Mutations in a minibinder against a Streptomyces ANTAR domain-containing protein

A tryptophan, offering both a broad aromatic face and hydrogen-bonding groups, is the most distinctive residue of the site addressed on this ANTAR domain-containing protein from Streptomyces. Around it lies a mostly helical, largely nonpolar surface that also carries an arginine and a histidine. The binder is a helical protein of 80 residues.

Target sequence: MLSKNRGDGAGKEFSHALGSHASVERATGVLHAVHGMSPAAGFEVLREVAQHTGLTLHSVAESVMAWALGGPLPEMVDQELNAAVRRRMPGDGTQQPG

Starting binder sequence: SRLAEELIEEAAAGAPSPEEAERVKRELREVVEEVRREVKGLSEEEFIDRAANRMLRRLLDEGYMEALGALVRYQQRRRA

Predicted structure:
Amino acid sequence: MLSKNRGDGAGKEFSHALGSHASVERATGVLHAVHGMSPAAGFEVLREVAQHTGLTLHSVAESVMAWALGGPLPEMVDQELNAAVRRRMPGDGTQQPG
Amino acid sequence: SRLAEELIEEAAAGAPSPEEAERVKRELREVVEEVRREVKGLSEEEFIDRAANRMLRRLLDEGYMEALGALVRYQQRRRA
Repeated sequence: MLSKNRGDGAGKEFSHALGSHASVERATGVLHAVHGMSPAAGFEVLREVAQHTGLTLHSVAESVMAWALGGPLPEMVDQELNAAVRRRMPGDGTQQPG
Repeated sequence: SRLAEELIEEAAAGAPSPEEAERVKRELREVVEEVRREVKGLSEEEFIDRAANRMLRRLLDEGYMEALGALVRYQQRRRA
């Protein structure tokens, strides 16, 4: 259902968490720009990384944003992010090492 | 500043057409001016960090995804 531009369907309570979702949205945009992932696939990547590392989704998203700006990823996040991306993404164009 | 121009040129080099490259350059030059107006007295490095952050957000917001990817790759090389 298309509610007003400020509604996301029925979820007004959902938009109440402004800061954490903005960071996650930005991080999915980075994954889209770098890896070509759809927003849904990028979100699932962030969620998987959070689950495997024990970090919050927001913390993972912030790590991706810091990385996009040239900062380092913590090693665990780096490894889990690469694995999650590889699993969903398009190494089809090359012989991706497994 | 020289570094700010390098960021703009690298991002624009990622654009899929000359027309988009010019739009990217225009948008990112606006970003540099916005940052310059907001914050005075920053070191060059601090200014560039803030500008790069704002550029990344602007490219995301405007949907310039190829330019965004180019900017990210350049930042990875520059700061490595």

Nothing here has been tested at the bench, and all structures and effects on binding are a model's predictions. The starting design meets the target through helices 3 and 4 and serves as the first lead. Each mutant is made from the current lead and compared with it.

A52F+L56F places two aromatic rings on helix 3, where A52 grazes target L69 and L56 rests against target A68 and L69. The mutant ranks lower. It has no reliably modelled binding mode, so crowding around target L69 is only a possible explanation.

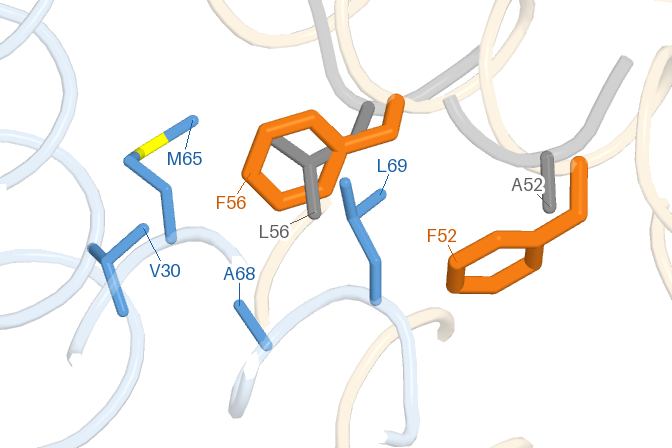
A52F and L56F near target V30, M65, A68 and L69, with old side chains in gray, new ones in orange and target residues in blue. Here and below, any dashes link polar atoms that lie close in one sampled model; the discussion ignores those that don't recur across predictions.

Q76Y+R79S alters the end of helix 4. Q76 lies against target W67 and hydrogen-bonds to its backbone and side chain, while R79 touches target loop residue G70. The calculation strongly disfavors the pair. The complex is poorly defined, but tyrosine may be unable to reproduce the glutamine's bonds, and serine may not reach the loop.

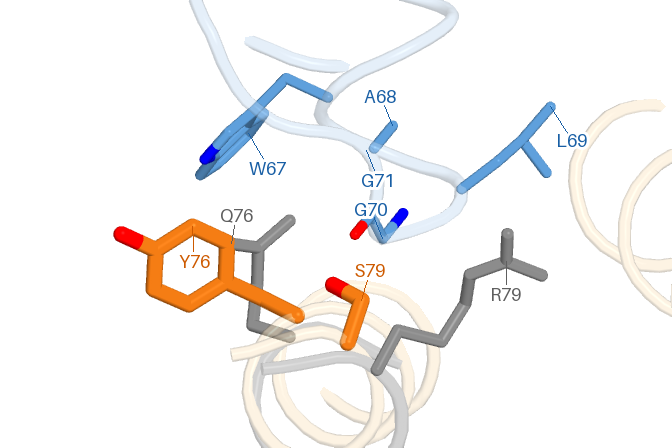
Q76Y and R79S overlaid on the lead's pose, near target W67 and G70.

L56F+R79K changes the leucine that meets target A68 and L69 and the arginine beside target G70. It is predicted to be deleterious, and its placement is uncertain. Both mutants containing L56F fall behind, which suggests that a rigid ring fits poorly here, although neither isolates it.

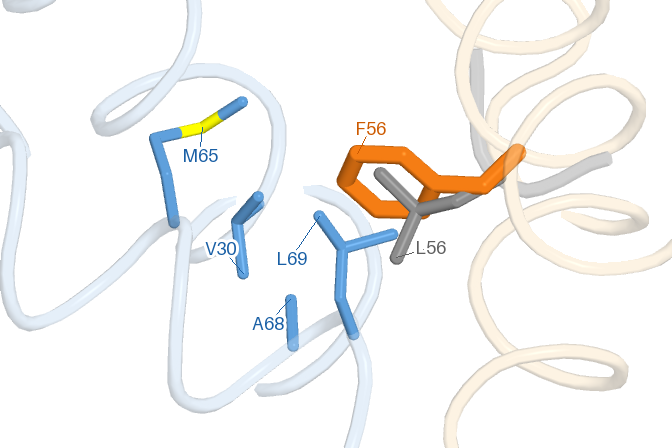
L56F with target V30, M65, A68 and L69.

L60W+V72W enlarges L60 on helix 3, which covers target R26 and G29, and V72 on helix 4, which sits among target V34, W67 and A68. This mutant ranks far lower. No dependable pose emerges. Glycine and alanine let a partner helix approach closely, plausibly leaving too little room for tryptophan.

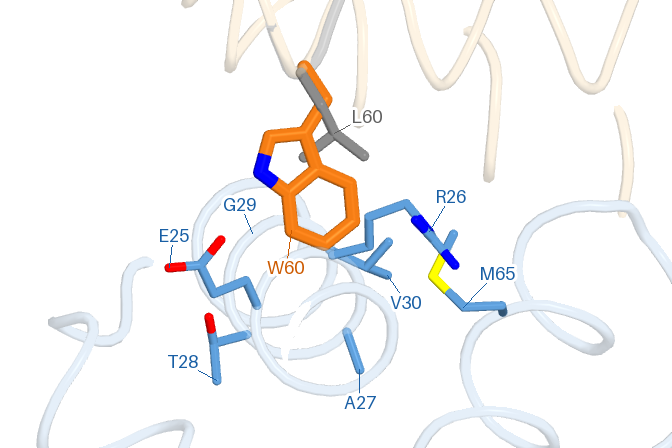
L60W overlaid on the lead's pose, near target R26, G29 and V30.

N53Q+Q75W involves two neighbors of target L69: N53 touches it from helix 3, and Q75, from helix 4, both touches it and hydrogen-bonds to its backbone. The calculation disfavors the mutant and leaves its contacts unresolved. Replacing the slim amide of Q75 with a bulky ring may contribute.

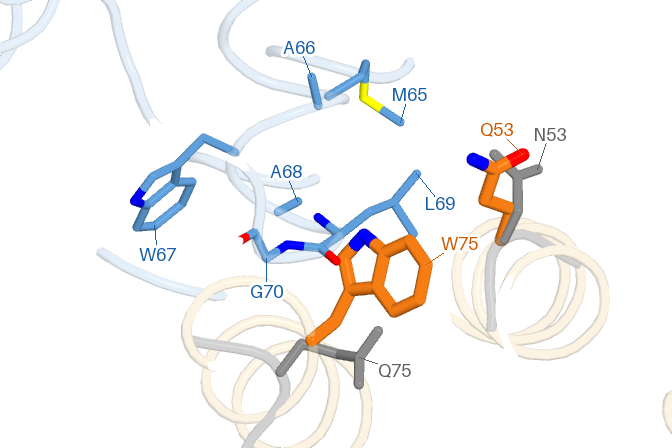
N53Q and Q75W overlaid on the lead's pose, around target A68, L69 and G70.

L7M+Q75R changes the same glutamine at target L69, along with a helix 1 leucine that has no consistent target contact. The result ranks lower. Without a trustworthy pose, an interface effect of the arginine cannot be separated from an effect of the methionine on the binder's fold.

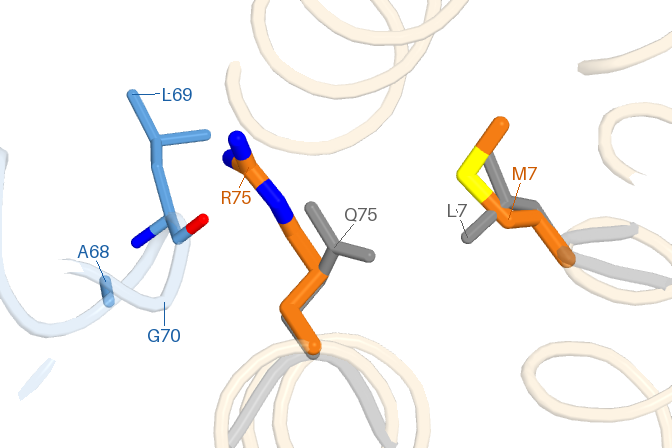
L7M and Q75R overlaid on the lead's pose, with target A68, L69 and G70.

L56M+L60F replaces the helix 3 leucines facing target A68 and L69 and target R26 and G29, respectively. The predicted effect is strongly deleterious. The model does not settle on an arrangement, but both replacements are nonpolar, so shape probably matters as well as hydrophobicity.

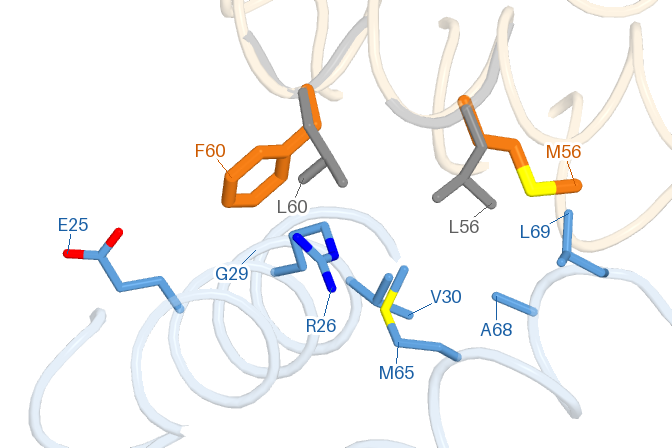
L56M and L60F overlaid on the lead's pose, near target R26, G29, A68 and L69.

A52V+Q76R changes the alanine at the edge of target L69 and the glutamine bonded to target W67. The mutant ranks higher and becomes the current lead. V52 now packs against target L69, while R76 stays against target W67, keeping the backbone hydrogen bond but not the side-chain one. Valine may fill a small gap, and arginine's long chain may suit the aromatic face, but their contributions cannot be separated.

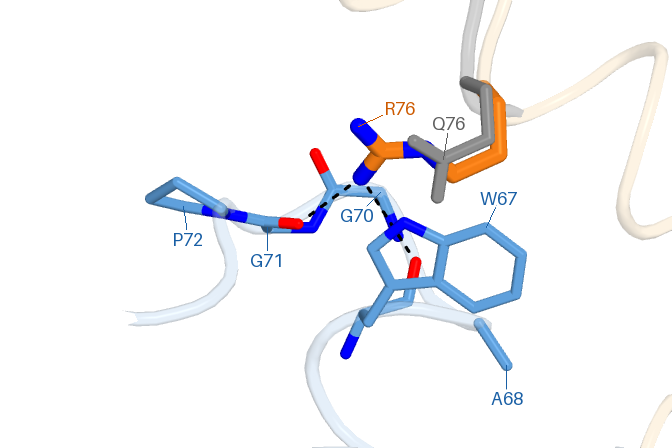
Q76R beside target W67, A68 and G70.

V52M+N53M puts methionine at adjacent helix 3 positions that both contact target L69. It is disfavored by the calculation. Both methionines retain that contact and M53 also reaches target M65, but binder V72 loses target W67. The extra bulk on helix 3 may disturb the seating of helix 4.

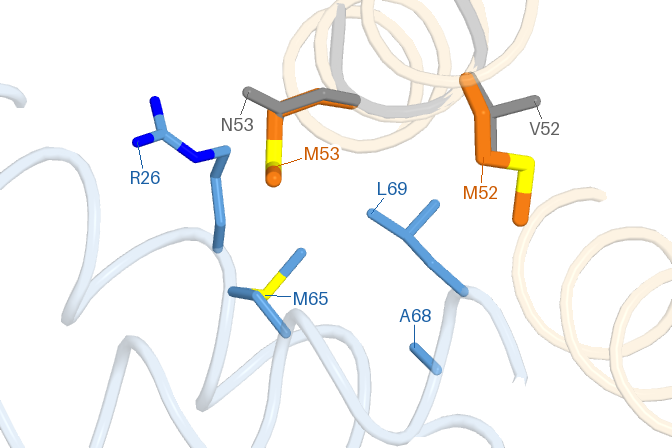
V52M and N53M near target M65 and L69, with the lead overlaid on the mutant's pose.

R57P+L68A replaces R57 on helix 3, which lies against the similarly charged target R26, and L68 on helix 4, which contacts target A33. The pair is predicted to be strongly beneficial, and both mutations join the current lead. P57 still touches target R26, binder A68 only brushes target A33, and binder D61 gains a salt bridge to target R26. Exchanging repulsion for attraction is the likely explanation, even though proline usually strains a helix. A contribution from L68A cannot be excluded.

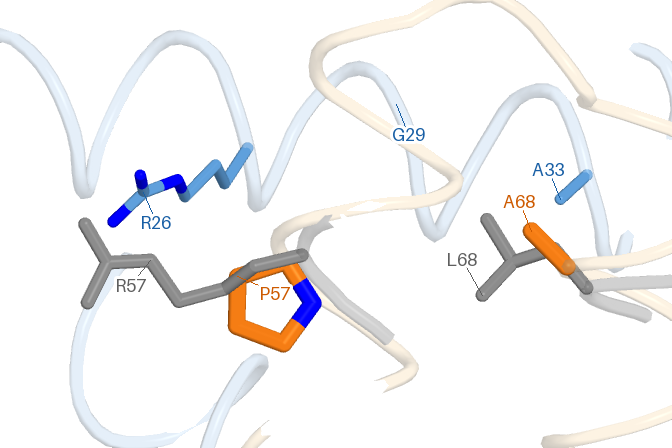
R57P and L68A with target R26, G29 and A33.

L56A+R76K shortens the leucine now contacting target M65, A68 and L69 and exchanges the arginine lying on target W67. It ranks far lower, with no credible pose. Alanine probably leaves the nonpolar patch uncovered, and lysine keeps the charge but lacks arginine's flat end group.

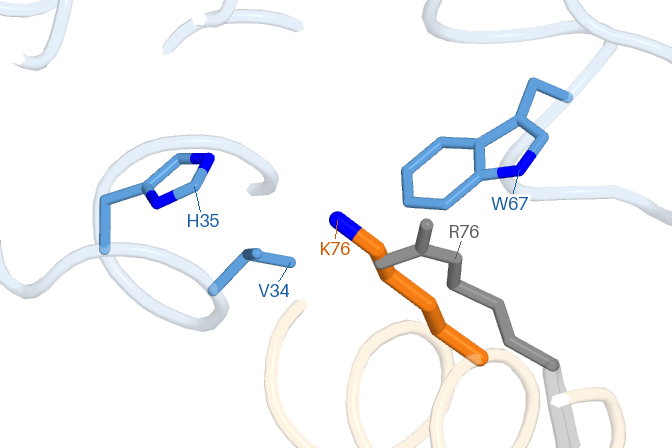
R76K near target V34, H35 and W67.

M65V+V72L alters helix 4, where binder M65 meets target H32 and V72 meets target W67 and A68. The calculation disfavors it heavily. V65 keeps its partner, but L72 retains only target A68, and binder Q75 and R79 lose their packing against target L69 and G70. The longer leucine may push the end of the helix away.

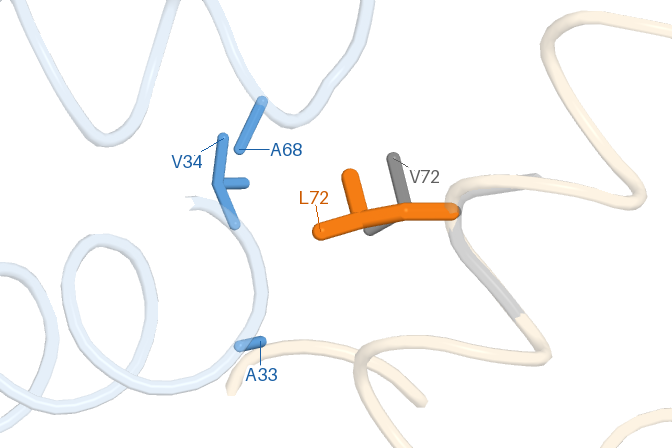
V72L near target A33, V34 and A68, with the lead overlaid on the mutant's pose.

D61K+Q75R replaces the helix 3 aspartate paired with target R26 and the glutamine bonded to the backbone of target L69. A strongly deleterious effect is predicted. The new contacts are undetermined, but lysine cannot form that salt bridge and would be expected to repel the target arginine.

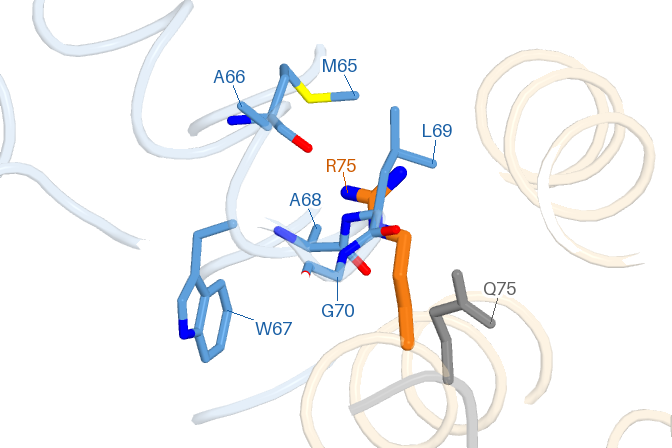
Q75R overlaid on the lead's pose, near target A68, L69 and G70.

L56M+P57R changes the leucine on target M65, A68 and L69 and returns arginine in place of the proline touching target R26. The mutant ranks far lower. The binder shifts: M56 loses target A68, binder M65 leaves target H32, and V72 leaves target W67, although V52 gains contact with target L69 and R79 bonds to the backbone of target G70. Restored positive charge near target R26 may drive the shift, possibly together with altered packing at position 56.

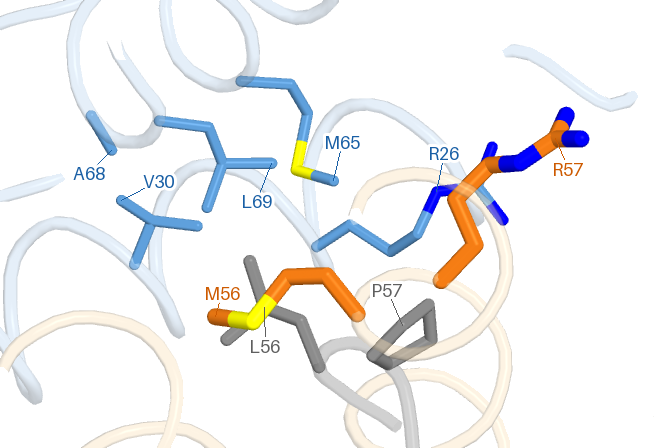
L56M and P57R with target R26, M65, A68 and L69.

E22K+Q75R reverses a charge on helix 2, at a position without lasting target contact, and replaces the glutamine bonded to target L69. It is strongly disfavored by the calculation. R75 preserves both the packing and the backbone bond, while V72 loses target W67. These contacts do not readily explain so large a drop.

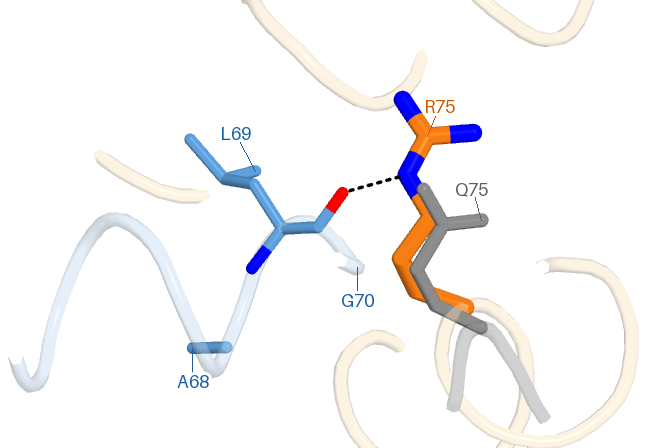
Q75R beside target A68, L69 and G70.

N53F+L60E changes the helix 3 asparagine against target L69 and the leucine over target R26 and G29. The combination is predicted to be strongly deleterious. Both new residues keep those contacts, E60 adds a salt bridge to target R26, and V52 gains target L69 as L56 loses it. The ring may displace L56, or the cost of partly burying a glutamate may outweigh the new bridge.

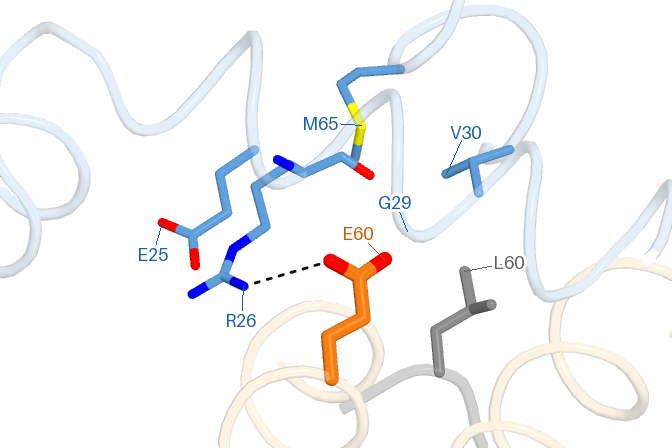
L60E near target E25, R26 and G29.

The best design overall is A52V+R57P+L68A+Q76R, which ranks far higher than the start and has a confidently predicted interface.

Final binder sequence: SRLAEELIEEAAAGAPSPEEAERVKRELREVVEEVRREVKGLSEEEFIDRAVNRMLPRLLDEGYMEAAGALVRYQRRRRA

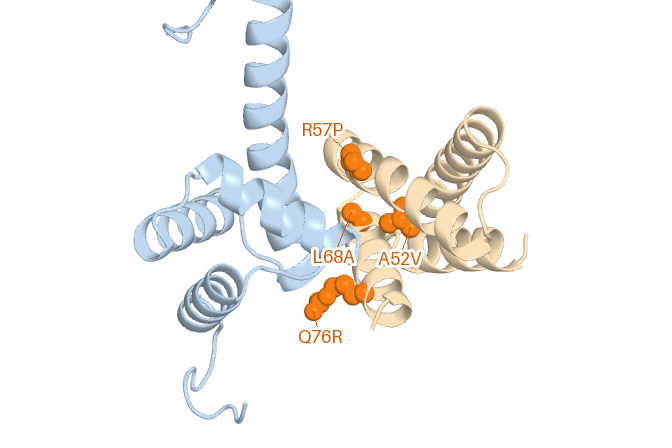
The final complex, with the target in pale blue, the binder in pale orange and the side chains that differ from the start as orange spheres.

The predictions favor a binder that complements target R26 and covers the nearby nonpolar surface with moderately sized side chains. On helix 3, this means an acidic D61 paired with target R26, an uncharged residue beside it at 57 (here proline), leucine at 60 over target R26 and G29, and leucine at 56 on target M65, A68 and L69. Binder N53 also contacts target L69. On helix 4, the favored arrangement has methionine at 65 against target H32, a compact valine at 72 against target W67 and A68, glutamine at 75 bonded to the backbone of target L69, and arginines at 76 and 79 along target W67 and G70. Binder V52 and A68 are retained but are not main contacts in the final model.

The calculation disfavors mutants with positive charge at binder positions 57 or 61, aromatic rings at 52, 53, 56, 60, 72, 75 or 76, or any of the tested replacements for L56, L60, V72 and Q75. Because all mutations come in pairs, these preferences for single positions are inferences. An added contact, even a salt bridge, does not improve the prediction in any mutant that also loses packing at an unmutated position.